Engineer: A tyrosine sits in a loop of the target, Allophycocyanin-B, next to a largely helical binding site. The starting design is an 83-residue minibinder.

Target sequence: MRDVLSGVSNMSVISQVLLKADDELRYPTTGELQTISDFFQTGEQRLRIATTLAENEKRIVEQASKQLWQKRPDFISPGGNAYGQKQRALCLRDYGWYMRLITYGILAGDKDPIERTGIIGVREMYNSLGVPMTGMAEAMRCLKDASLALLSTEDAEVAAPYFDYIIQEMS

Starting binder: DEIAEVVRKARELVDEFFTEGLLQSENPKEAAEVAEEFAEIIDELIKETPDEEFRKLLKGLLGYVKGIAPFFNKLAEKEKKKR

How do they fit together?

Analyst: All structures and binding effects here are computed, and none is measured in a laboratory. That tyrosine, target Tyr27, meets binder Ile3, Val7, Asp51 and Phe54. The binder's first helix runs along target Ile14 to Asp22, while its third crosses a mostly hydrophobic surface that includes target Leu33, Phe40, Leu47 and Leu107. Each variant is made from the running best and compared with it.

Engineer: What does R11P do in the binder's first helix?

Analyst: It ranks lower. Arg11 lies against target Leu18 and Leu19 and forms a salt bridge with target Asp22. With proline, the binder has no reliable predicted placement. Proline lacks a backbone amide hydrogen, so it probably disrupts the helix.

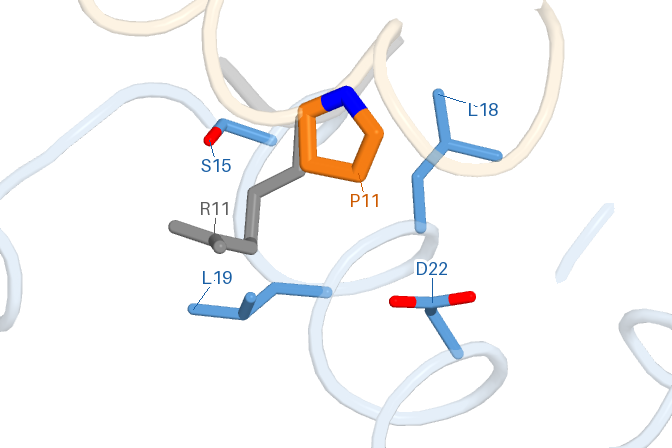
R11P near target Ser15, Leu18, Leu19 and Asp22, with the old side chain gray, the new one orange and target residues blue. Dashes in these pictures mark polar contacts in a single prediction; only those that persist from model to model count as bonds in the text.

Engineer: And E53V with G67P, both in the third helix?

Analyst: Predicted affinity decreases. Binder Glu53 only grazes target Leu33, as Gly67 does target Leu47, and the variant's position is uncertain. A proline within the helix is the likelier cause, though the pair cannot be separated.

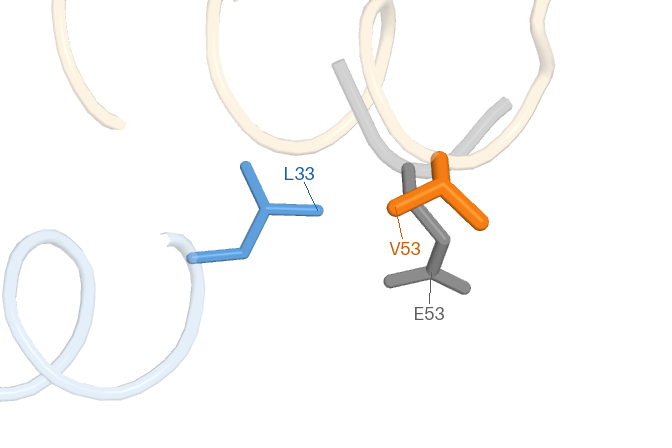
E53V beside target Leu33.

Engineer: How does V7L fare together with F72Y?

Analyst: Computed binding goes down. Binder Val7 nestles among target Ala21, Asp22 and Tyr27, and binder Phe72 rests against target Tyr104. Both replacements add bulk, which might crowd these sites, but there is no trustworthy model of the complex to show whether either does.

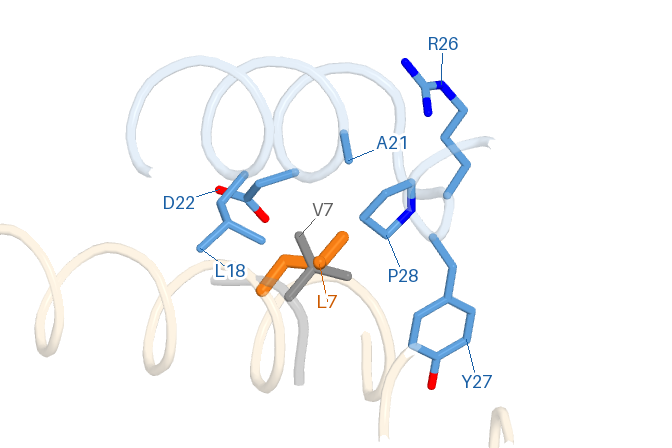
V7L among target Ala21, Asp22 and Tyr27.

Engineer: What about A10P in the first helix?

Analyst: This variant ranks lower. Binder Ala10 just brushes target Leu18, so it has little contact to lose, yet the docking becomes uncertain. Alanine suits a helix well, and proline probably distorts this one.

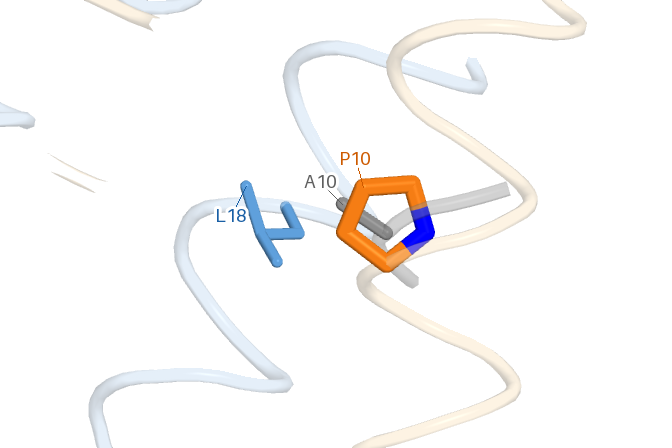
A10P beside target Leu18.

Engineer: Suppose Y64L and F72I are made together.

Analyst: Predicted affinity decreases. Binder Tyr64 spreads across target Phe39, Phe40, Gly43, Leu47 and Leu107, and hydrogen-bonds to the backbone of Leu107. Leucine cannot make that side-chain bond, and isoleucine removes the ring facing target Tyr104. The variant has no dependable placement, and either replacement could be responsible.

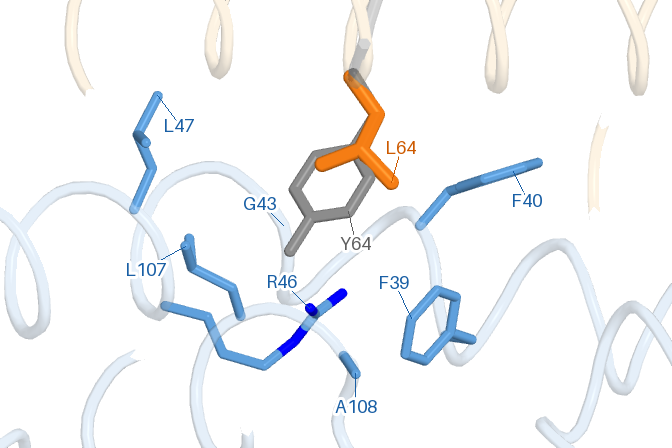
Y64L among target Phe39, Phe40, Leu47 and Leu107.

Engineer: What happens with A10R plus F71Y?

Analyst: Computed binding goes down. Binder Phe71 touches target Ala50, Thr51, Ala54, Thr103 and Leu107. Tyrosine may bring a hydroxyl where there is little room, or arginine may not fit near target Leu18. The predicted arrangement is too uncertain to tell.

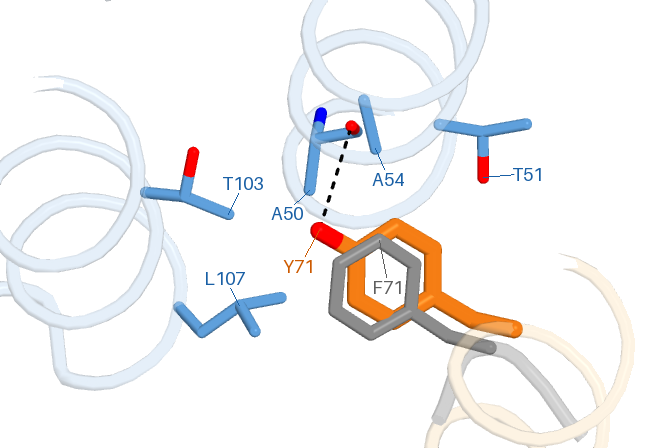
F71Y near target Ala50, Thr51, Ala54, Thr103 and Leu107.

Engineer: And F71V on its own?

Analyst: It ranks higher and becomes the running best. Of the ring's target partners, valine keeps only Ala50. Elsewhere, binder Ile68 gains target Leu107, and binder Val14 and Phe18 reach target Met11. A smaller side chain may let the helices settle more comfortably, so a residue with many neighbours is not necessarily the best fit.

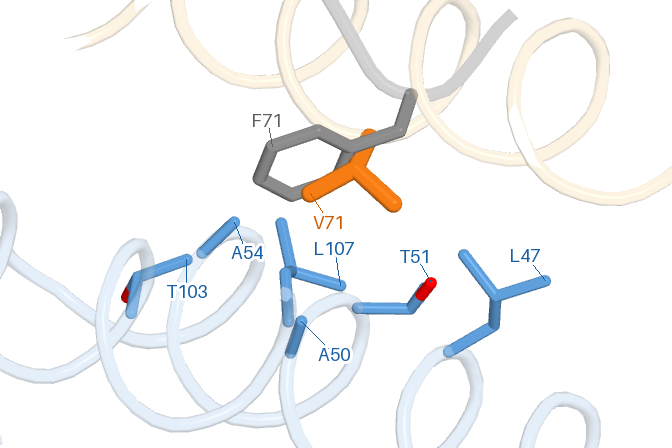
F71V near target Ala50, Thr51 and Leu107.

Engineer: With Val71 carried forward, what does E53Y do?

Analyst: Computed binding is essentially unchanged. Like the glutamate, the tyrosine only skims target Leu33, so its ring finds little to cover. Binder Tyr64 gains a hydrogen bond to target Arg46 without evident benefit, and the running best keeps Glu53.

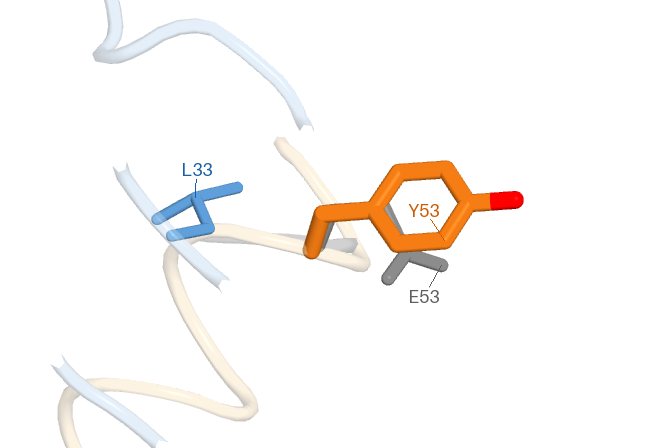
E53Y beside target Leu33.

Engineer: How about R11K?

Analyst: It ranks about the same and is not adopted. Lysine still lies along target Leu18 and Leu19 but loses the salt bridge to target Asp22. That suggests the bridge is dispensable, and that proline's trouble here came from the backbone or the lost leucine contacts.

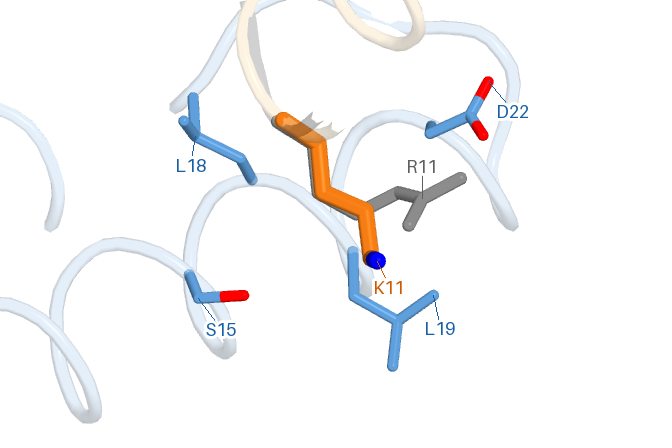
R11K near target Leu18, Leu19 and Asp22.

Engineer: What comes of E53M with I68E?

Analyst: Predicted affinity decreases sharply, and the binder cannot be placed reliably. Binder Ile68 sits against target Leu107, so glutamate would put a charge on a hydrophobic surface, where shedding its water is costly. That seems a likelier cause than methionine at the peripheral position 53, though neither is isolated.

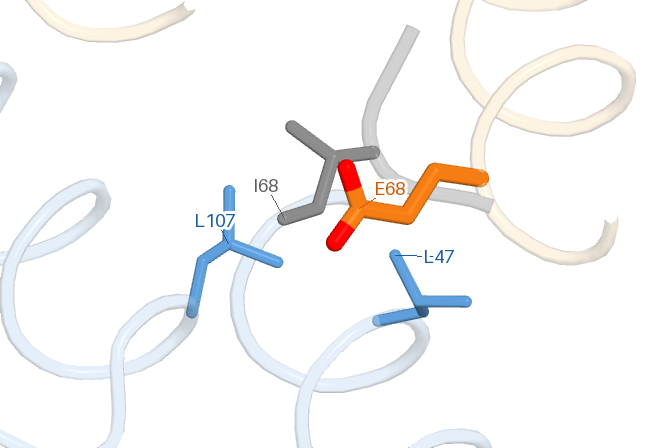
I68E near target Leu47 and Leu107.

Engineer: What if Y64L is made alone?

Analyst: The variant ranks lower. Leucine retains target Phe39 and Leu47 but loses Phe40, Gly43 and Leu107, including the backbone hydrogen bond. A new contact between binder Lys78 and target Glu57 does not compensate. This pocket appears to favor tyrosine's broad ring, its hydroxyl, or both.

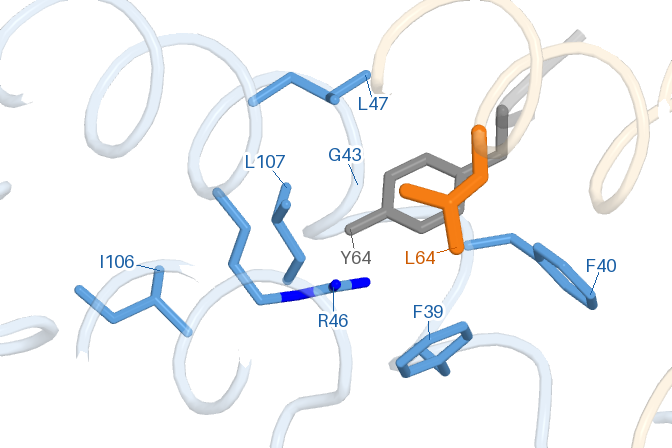
Y64L among target Phe39, Phe40, Gly43, Leu47 and Leu107.

Engineer: And E53Q?

Analyst: Predicted affinity holds steady. Glutamine makes fuller contact with target Leu33, but neither that nor the loss of charge shows in the outcome. The position seems tolerant, and the running best stays as it is.

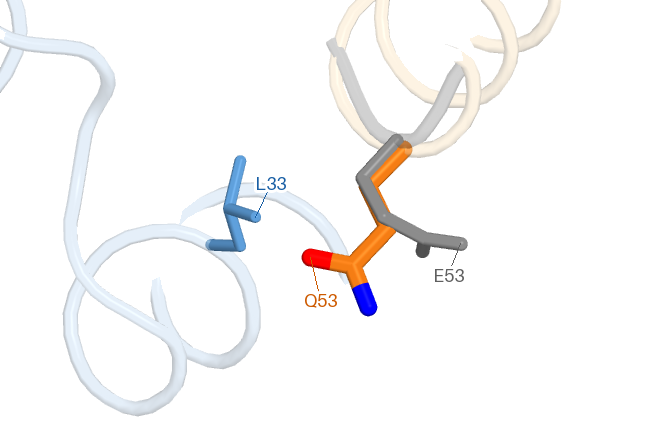
E53Q beside target Leu33.

Engineer: What about V14Y in the first helix with L57M in the third?

Analyst: Together they rank about level with the running best, so neither is kept. Binder Tyr14 retains target Ile14, loses Met11, and hydrogen-bonds to target Ser12 and the backbone of Ala108. Binder Met57 adds target Phe40 to leucine's partners, Leu33 and Ile36. Binder Ser25 also gains hydrogen bonds to target Arg100 and Tyr104. The new polar bonds may only repay the cost of displacing water, or the replacements may offset each other.

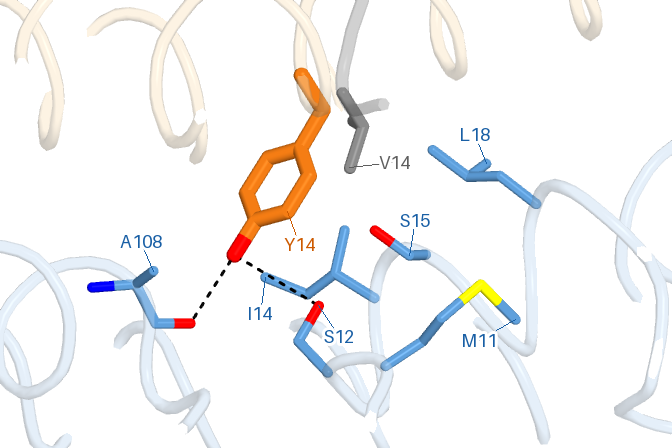
V14Y near target Met11, Ser12, Ile14 and Ala108.

Engineer: What does P28E do in the binder's second helix?

Analyst: Computed binding stays much the same. Binder Pro28 hardly reaches target Arg100, whereas glutamate forms a salt bridge with it. However, the new charge also lies near target Glu57, and binder Val71 loses target Ala50. Gains and losses plausibly cancel, and Pro28 stays.

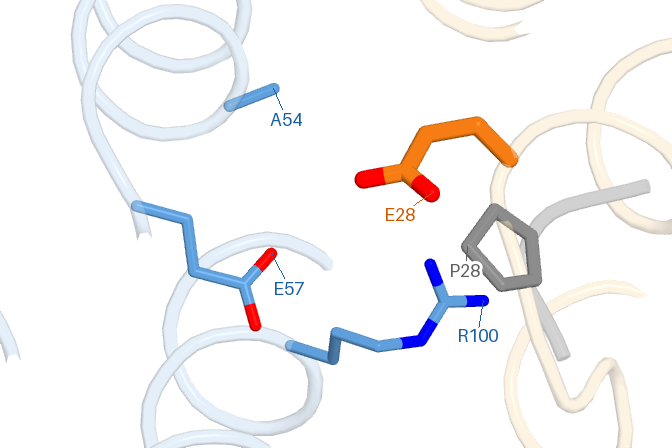
P28E near target Glu57 and Arg100.

Engineer: How does A10K fare?

Analyst: It ranks far lower, with no dependable placement. Alanine's faint contact with target Leu18 does not explain so large an effect. Lysine generally suits helices, so perhaps this spot lacks room for a long, charged side chain. That would also fit the earlier variant containing A10R.

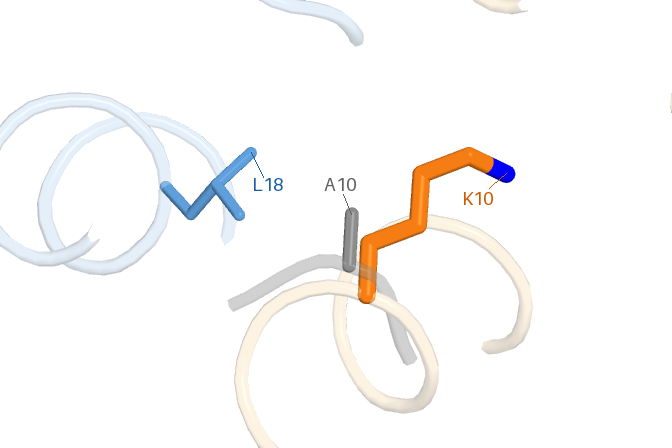
A10K beside target Leu18.

Engineer: And V7G?

Analyst: Predicted affinity decreases. Glycine makes no lasting contact where valine meets target Ala21, Asp22 and Tyr27. Binder Ile3 also loses target Arg26, binder Asp51 loses target Tyr27, and binder Leu22 loses target Tyr104. A hydrogen bond from binder Tyr64 to target Arg46 does not make up for this. Valine probably both fills a hollow and steadies the helix.

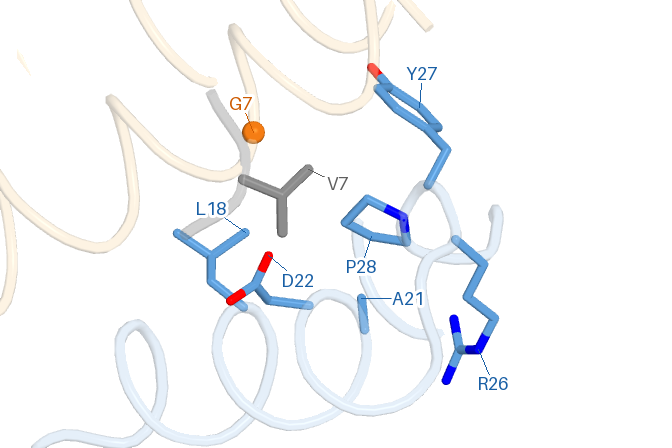
V7G near target Ala21, Asp22, Arg26 and Tyr27.

Engineer: What about L23P, at the end of the first helix?

Analyst: Computed binding goes up, making this the running best. Leucine touches target Pro113, and proline keeps that contact while adding target Tyr104 and Thr117. Binder Ser25 gains a hydrogen bond to target Tyr104, binder Phe18 reaches target Leu107, and binder Pro28 meets target Arg100, although the contacts with target Met11 go. Where the helix is already ending, proline's rigidity may shape the turn at little cost.

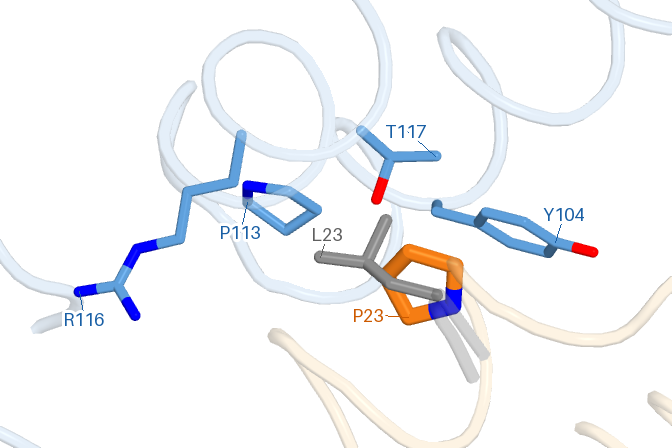
L23P near target Tyr104, Pro113 and Thr117.

Engineer: With Val71 and Pro23 in place, what do T19L and L57M do?

Analyst: The pair ranks higher, and both are carried forward. Binder Thr19 touches target Arg116, while leucine also covers target Asp112 and Pro113. Binder Met57 keeps leucine's target partners, Leu33 and Ile36. Binder Glu53 gains target Thr30 and binder Val71 gains target Thr51, while binder Pro28 loses target Arg100. The broader nonpolar surface at position 19 is a plausible explanation, but neither replacement is tested alone.

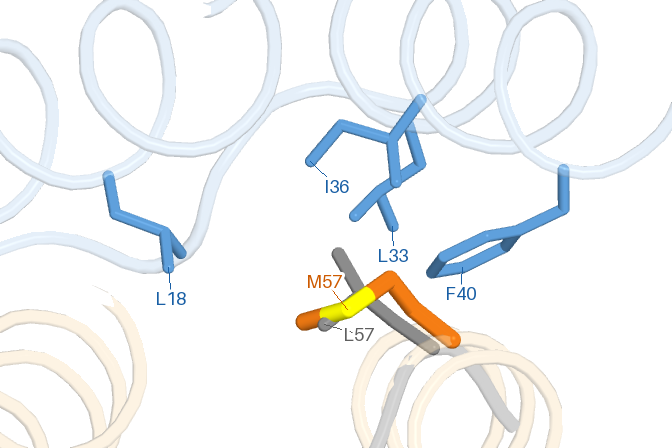
L57M near target Leu33, Ile36 and Phe40.

Engineer: Which design is best overall?

Analyst: The one carrying T19L, L23P, L57M and F71V. It ranks far higher than the start, and its interface is predicted with confidence. In that model, binder Pro23 leans on target Tyr104 but no longer on Pro113, which binder Leu19 covers.

Final binder: DEIAEVVRKARELVDEFFLEGLPQSENPKEAAEVAEEFAEIIDELIKETPDEEFRKMLKGLLGYVKGIAPVFNKLAEKEKKKR

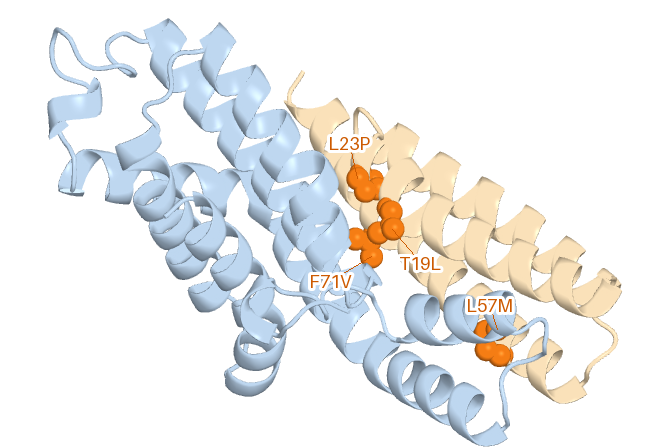
The whole final complex, with the target pale blue, the binder pale orange and side chains that differ from the start as orange spheres.

Engineer: So what does this target want from a binder?

Analyst: The predictions favor a hydrophobic third helix with side chains sized to their sites. That means tyrosine at binder position 64 beside target Phe39, Phe40 and Leu107, a nonpolar residue such as isoleucine at 68, and valine over phenylalanine at 71. Binder Phe54, Met57, Leu61 and Phe72 extend that face, though their individual contributions are not isolated.

On the first helix, they favor valine at 7 beside target Tyr27, a small alanine at 10, and arginine or lysine at 11 along target Leu18 and Leu19. Proline suits the helix end at 23, and leucine at 19 is favored in combination with Met57. Position 53 accepts glutamate, glutamine or tyrosine.

They argue against proline within the first helix, glycine at 7, lysine at 10, leucine at 64 and probably a charge at 68. Extra hydrogen bonds or salt bridges do not by themselves ensure better predicted binding, particularly where a new charge lands beside a like one.